Client: The target is a HEAT repeat domain-containing protein from Pseudomonas.

Target sequence: MDSSFDELIDRAMYLGVHQVAYPIDIFGIARLLAEHASDDADFEKILLLVSDPENHFTRWAAIRAIGILGPASVAKARATLEARTRLEDFPLARQELYSALGSITD

Starting minibinder sequence: SNVRESDLSRKERAAVRQVELFLEEEKRKGSRAAMERARKVYRDMIEWAERRGLPLAAEYLRQVLREL

The predicted pose of the binder on its target:
């Protein structure tokens, strides 16, 4: 039962890896992560996905999920999001970072 | 030339479709700022596609950008 959030994390980690159909459901996974994150441990799992070293779809979904959770959650993630902004080369994830951080910086 | 979606590899189609979903989201906002963000993302994704050796995806995105 509680493993259902871990299943969502697993789905996010493999976005685009075995995908043959379009579109890849990044927005849907981001929404589900945000809706089902129930405590700080779940939030920390989302934060780890922001820094995924290889899968830009994973990073994008995680950043979007934090944005859906709202400005208080973005503020909690601020250091992670700012650090990722310096590294992010995938334009869709980078735009998501700007959007999320913009909710707490002007 | 006119690159069609059927000319793209699976990897190229995946990238192009995600940019299109982002564009649809920005269009729904209905503001000049949203459309300027979309144009910038398209330009950045074209450069990204060229760096990743995906020239047909880059050209497909250019075709769309010309109409934005």
């Amino acid at each position: 039962m509680d493993s259902s959030f871990d299943e969502l994390i697993d789905r996010a980690m493999y976005l685009g890896v075995h995908q043959v159909a379009y579109p890849i459901d990044i927005f849907g996974i981001a929404r589900l992560l945000a809706e089902h994150a129930s405590d700080d441990a779940d939030f920390e799992k989302i934060l780890l996905l922001v820094s995924d070293p290889e899968n830009h779809f994973t990073r994008w979904a995680a950043i979007r999920a934090i944005g859906i959770l709202g400005p208080a959650s973005v503020a909690k993630a601020r250091a992670t999001l700012e650090a990722r902004t310096r590294l992010e080369d995938f334009p869709l994830a980078r735009q998501e970072l700007y959007s999320a951080l913009g909710s707490i910086t002007d | 030339s006119n690159v069609r979606e059927s000319d793209l590899s699976r990897k190229e189609r995946a990238a192009v479709r995600q940019v299109e979903l982002f564009l649809e989201e920005e269009k729904r906002k209905g503001s000049r700022a949203a459309m300027e963000r979309a144009r910038k993302v398209y330009r950045d994704m074209i450069e990204w596609a060229e760096r990743r050796g995906l020239p047909l995806a880059a050209e497909y995105l250019r075709q769309v950008l010309r109409e934005l």

Consultant: Every structure and binding change discussed here is a computed prediction, not a measurement.

Client: The binder's Q18 hydrogen-bonds to the backbone of the target's I24 and rests against I24, I26, F57 and W60. The binder's D44 touches the target's P91 and forms a salt bridge with R94. Could Q18->Y + D44->M weaken the interaction?

Consultant: Yes, it is predicted to weaken it. The mutant has no reliable placement on the target, so its new contacts are unknown. Tyrosine may be too bulky here, and methionine cannot pair with the charge of the target's R94, but either mutation could be responsible.

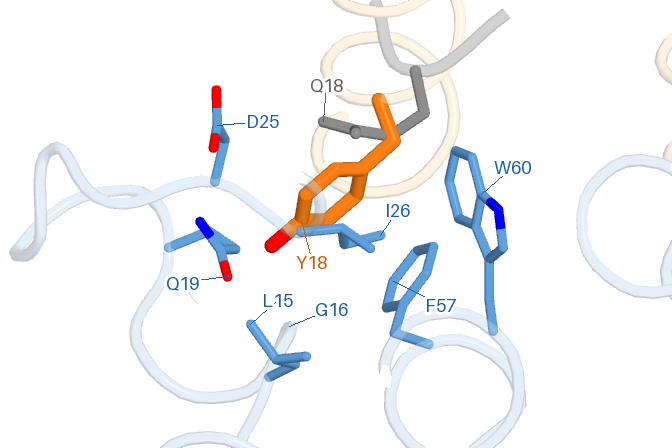
Q18->Y is shown near the target's I26, F57 and W60, with the old side chain gray, the new one orange and target residues blue. Dashes in these pictures mark polar contacts in a single prediction; the discussion ignores those that don't recur across predictions.

Client: The binder's R13 lies against the target's Y22, and the binder's F22 against the target's L92 and Q95. True or false: R13->F + F22->H would boost affinity.

Consultant: False; predicted affinity falls sharply, and no dependable bound arrangement emerges. A smaller, more polar histidine may cover the target's L92 less well than phenylalanine does, though the mutation at 13 could also contribute.

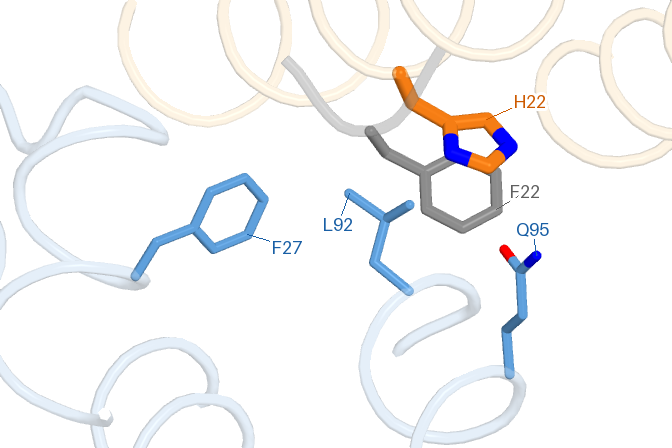
F22->H is shown with the target's F27, L92 and Q95.

Client: On the binder's second helix, V41 contacts the target's L92 and Q95, while M45 sits on the target's F90, P91 and L92. How does binding shift, if at all, with V41->Y + M45->V?

Consultant: It shifts far downward in the prediction, leaving the binder's position uncertain. Tyrosine may crowd a spot that accommodates valine, while a short, branched valine at 45 probably cannot reach across the nonpolar patch as methionine does.

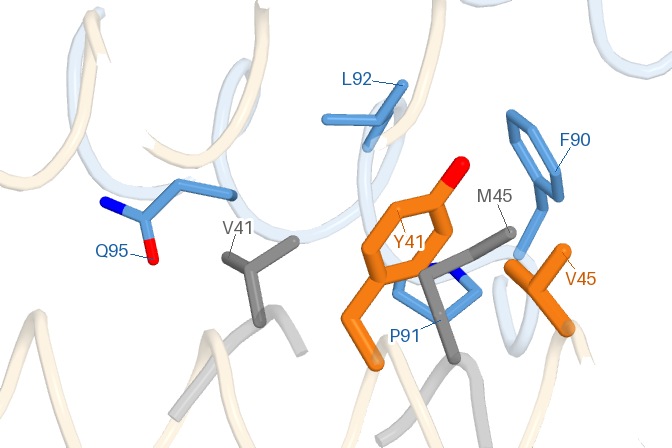
V41->Y + M45->V is shown with the target's F90, P91, L92 and Q95.

Client: On the binder's first helix, R10 makes a backbone hydrogen bond to the target's Y22. The binder's E25 touches the target's F27 and forms a salt bridge with R64. Predict the direction in which R10->Q + E25->R shifts affinity.

Consultant: Downward; affinity is expected to drop. The modelled complex is too uncertain to show new contacts. I suspect the charge reversal at 25, since a backbone hydrogen bond need not depend on the side chain at 10.

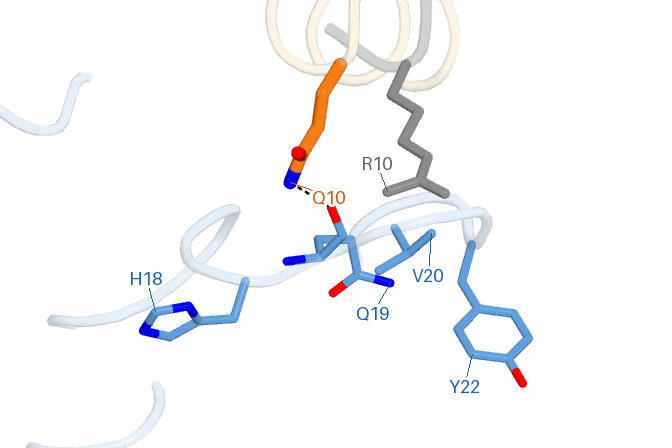
R10->Q is shown with the target's H18, Q19, V20 and Y22.

Client: Would E25->R alone, replacing that same partner of the target's F27 and R64, tighten or loosen the grip?

Consultant: Loosen it, according to the prediction, again without a trustworthy placement. The reversal is therefore unfavorable by itself, probably because it brings a positive charge close to the target's R64.

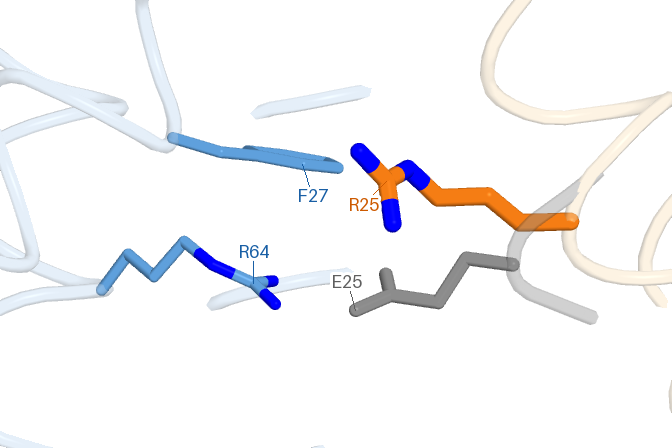
E25->R is shown with the target's F27 and R64.

Client: V19, on the binder's first helix, only grazes the target's L92. After V19->F, does binding go down?

Consultant: Yes, predicted binding goes down. With no reliable bound structure, the cause is unclear, although there may be too little room for an aromatic ring. The starting sequence remains the best design so far.

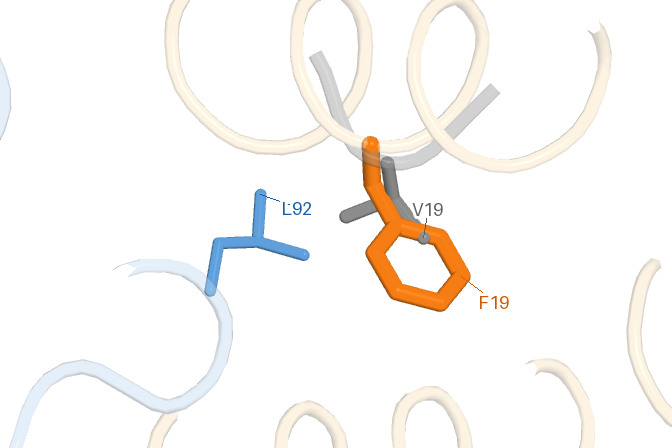
V19->F is shown with the target's L92.

Client: On the binder's second helix, K40 has no lasting contact with the target, and R52 forms a salt bridge with the target's D89. Could K40->R + R52->K weaken the interaction?

Consultant: Unlikely; it is predicted to strengthen it, and this becomes the best design so far. The binder's R40 hydrogen-bonds to the target's Q95, while K52 preserves the bridge to the target's D89. Arginine's reach and hydrogen-bonding capacity plausibly help, but the effects of the two mutations cannot be separated.

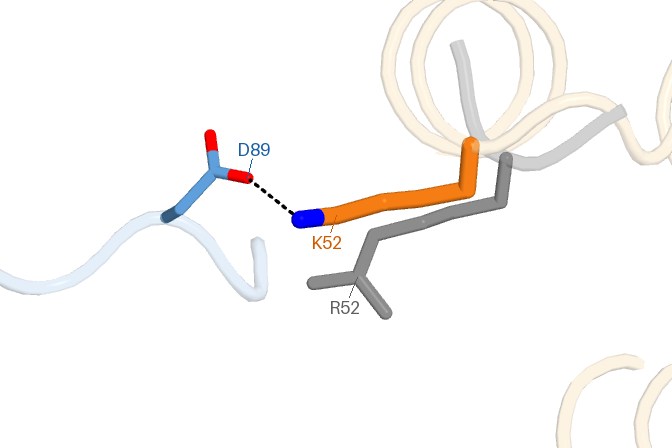
R52->K is shown with the target's D89.

Client: In that design, the binder's R13 has no consistent target contact, while its D44 still meets the target's P91 and R94. True or false: R13->V + D44->E would boost affinity.

Consultant: True, computed affinity goes up, and both mutations carry forward. The binder's V13 settles against the target's Y22, and its E44 retains the P91 contact and the salt bridge with R94. The longer acid may reach the arginine more comfortably, or valine's nonpolar contact may supply the gain.

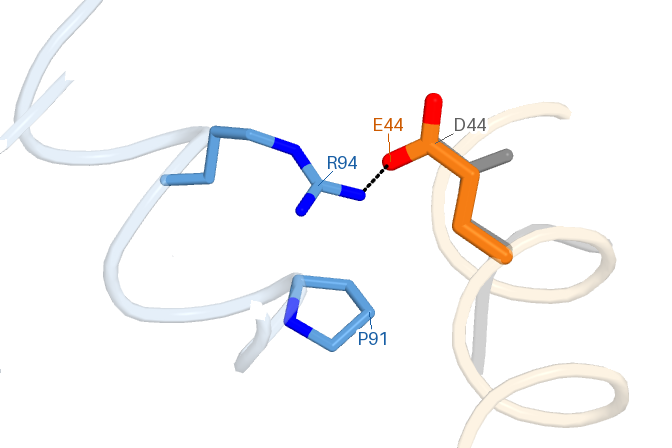
D44->E is shown with the target's P91 and R94.

Client: With the binder's E44 now touching the target's P91 and pairing with R94, can you tell me how binding shifts with E44->M?

Consultant: Predicted binding shifts steeply downward. Methionine still lies against the target's P91, but the salt bridge is gone. Because this mutation stands alone, it suggests that nonpolar contact here is no substitute for the negative charge.

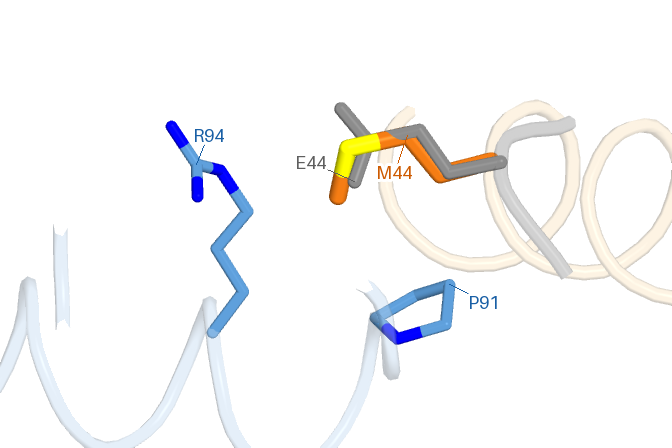
E44->M is shown with the target's P91 and R94.

Client: A15, on the binder's first helix, makes no regular contact with the target. In which direction does A15->V shift affinity?

Consultant: Upward; affinity is expected to rise, so V15 joins the best design so far. It only brushes the target's F57. A little more nonpolar surface beside that ring may help, but such a faint contact does not fully explain the gain.

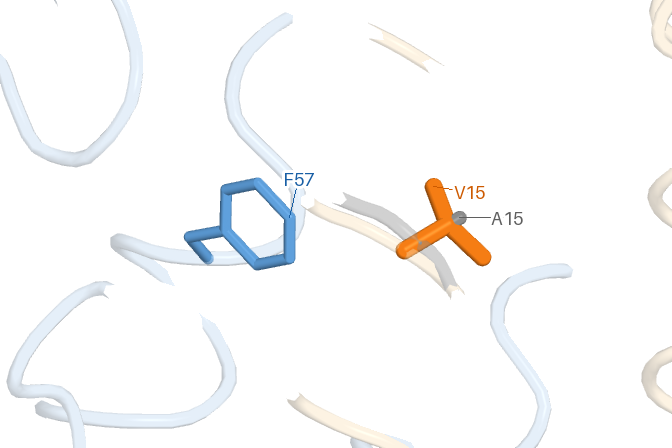
A15->V is shown with the target's F57.

Client: Returning to the binder's E44, which engages the target's P91 and R94, would E44->I tighten or loosen the grip?

Consultant: It is predicted to loosen it greatly, and the binder has no convincing placement. Like methionine, isoleucine offers the target's R94 no opposite charge, which is the likely problem. Its branching near the backbone may also suit the helix less well.

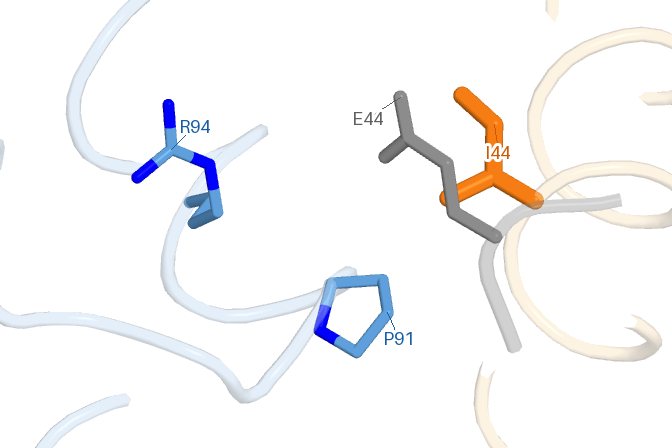
E44->I is shown with the target's P91 and R94.

Client: The binder's R17 skims the target's Y22 and P23, and its M45 covers the target's F90, P91 and L92. After R17->M + M45->E, does binding go down?

Consultant: Yes, modelled binding goes down a long way, with no clear bound arrangement. Burying a charged glutamate against that nonpolar patch would be costly, which makes position 45 the likelier cause, though the mutation at 17 may share the blame.

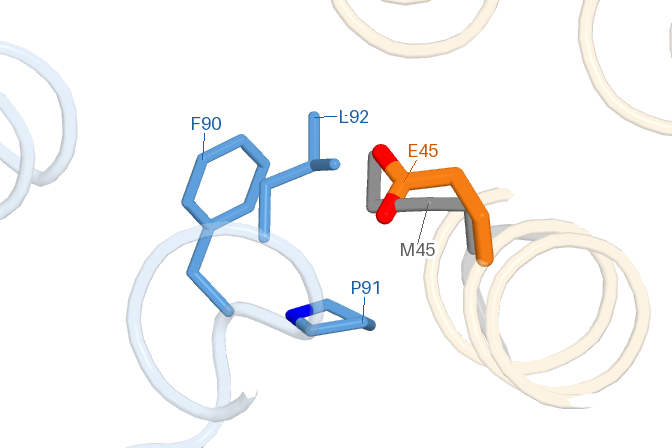
M45->E is shown with the target's F90, P91 and L92.

Client: Could E44->Y, putting an aromatic ring where the binder's glutamate meets the target's P91 and R94, weaken the interaction?

Consultant: Yes, the predicted interaction is much weaker. Tyrosine keeps the contact with the target's P91 but loses the salt bridge, and the hydrogen bond from the binder's R40 to the target's Q95 disappears too. The missing charge again seems central, and the ring may also disturb R40, one helical turn away.

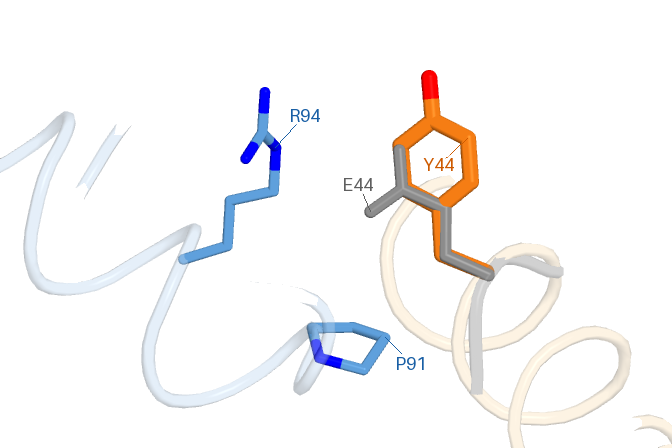
E44->Y is shown with the target's P91 and R94.

Client: The binder's Q18 still hydrogen-bonds to the target's I24 backbone and contacts I24, I26, F57 and W60. True or false: Q18->G would boost affinity.

Consultant: True, predicted affinity goes up, making this the best design so far. Glycine has only glancing contact with the target's W60 and L92, but the binder's V19 now rests against L92. Removing the side chain may let the helix seat better, outweighing the lost hydrogen bond. Limited space would also fit the poorer result for the earlier pair containing Q18->Y.

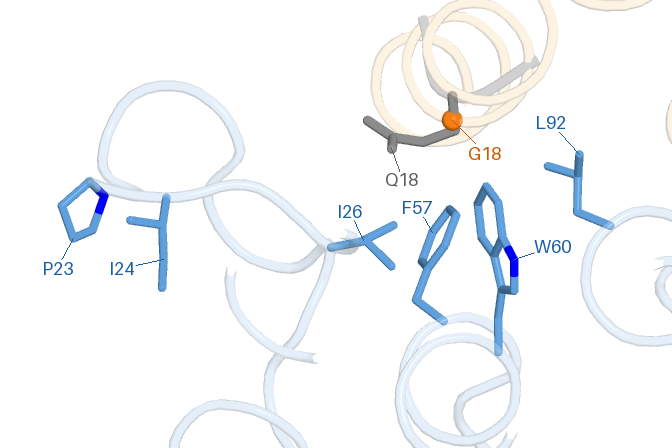
Q18->G is shown with the target's I24, I26, F57, W60 and L92.

Client: The binder's E25 still leans on the target's F27 and pairs with R64. How does binding shift, if at all, with E25->A?

Consultant: It doesn't shift appreciably in the prediction, and E25 stays. Alanine keeps the contact with the target's F27, while the salt bridge is lost, as is the contact between the binder's V19 and the target's L92. This bridge appears dispensable, so the earlier arginine probably suffers from its own charge or bulk.

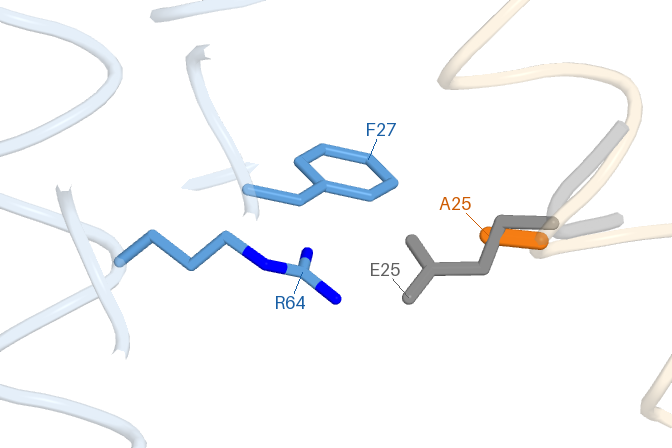
E25->A is shown with the target's F27 and R64.

Client: The binder's F22 now nestles among the target's W60, L92 and Q95, and the binder's V41 also touches Q95. Predict the direction in which F22->Y + V41->S shifts affinity.

Consultant: Downward; computed affinity drops. Tyrosine keeps the ring's contacts, and both new side chains hydrogen-bond to the target's Q95. However, the binder's R37 loses its contact with Q95, and its R40 loses the hydrogen bond there. The new hydroxyls may displace better partners, and they also cost energy to remove from water.

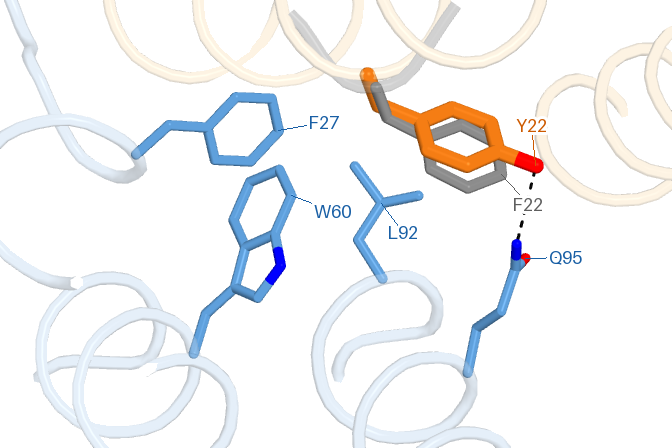
F22->Y is shown with the target's F27, W60, L92 and Q95.

Client: The binder's E25 meets the target's F27 and R64, and its R40 hydrogen-bonds to the target's Q95. Would E25->W + R40->H tighten or loosen the grip?

Consultant: Loosen it, as modelled. Tryptophan lies against the target's F27 and R64 without a salt bridge, histidine makes no persistent target contact, and the binder's V19 slips off the target's L92. Since alanine is tolerated at 25, histidine's shorter reach is a plausible cause, but tryptophan's bulk cannot be excluded.

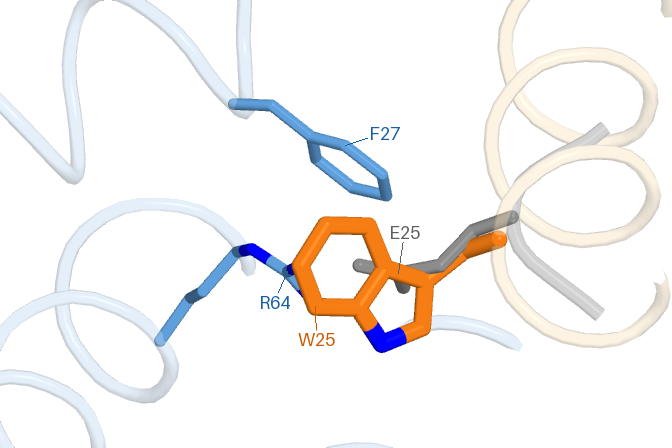
E25->W is shown with the target's F27 and R64.

Client: Which design comes out best overall?

Consultant: The one carrying R13->V + A15->V + Q18->G + K40->R + D44->E + R52->K. Its predicted binding is far better than that of the starting design, and its interface is modelled with confidence.

Its sequence is: SNVRESDLSRKEVAVVRGVELFLEEEKRKGSRAAMERARRVYREMIEWAERKGLPLAAEYLRQVLREL

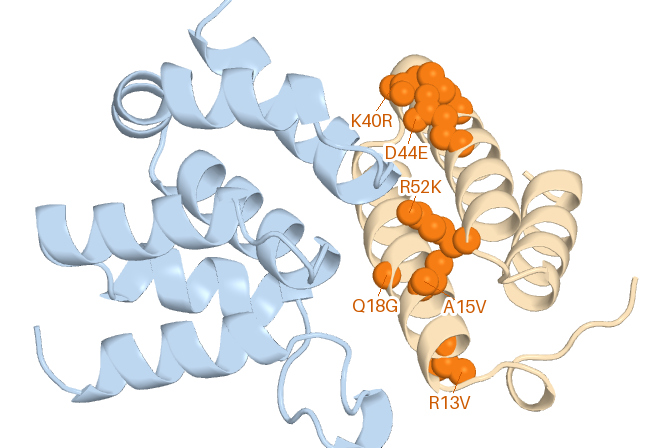
The whole final complex is shown with the target pale blue, the binder pale orange and the side chains that differ from the start as orange spheres.

Client: What does this target want from a binder?

Consultant: On the binder's second helix, the predictions most clearly favor an acid at 44, paired with the target's R94. The binder's M45 and W48 supply large nonpolar side chains over the target's F90 and P91, although W48 is never varied. Around them, the favored design has arginine at 40 hydrogen-bonding to the target's Q95, the binder's R37 and V41 against that same glutamine, and a positive residue at 52 facing the target's D89.

On the first helix, the predictions favor glycine at 18 and modest nonpolar side chains nearby: valine at 15 and 19, with alanine at 14 against the target's Q19 and F57. The binder's F22 provides a ring for the target's W60, L92 and Q95, while its L21 and E25 meet the target's F27. Alanine serves about equally well at 25.

The predictions disfavor uncharged replacements at 44, arginine at 25 and phenylalanine at 19. Less certainly, because the evidence comes from paired mutations, they argue against a bulky residue at 18, a short or charged one at 45, and more polar ones at 22 and 41.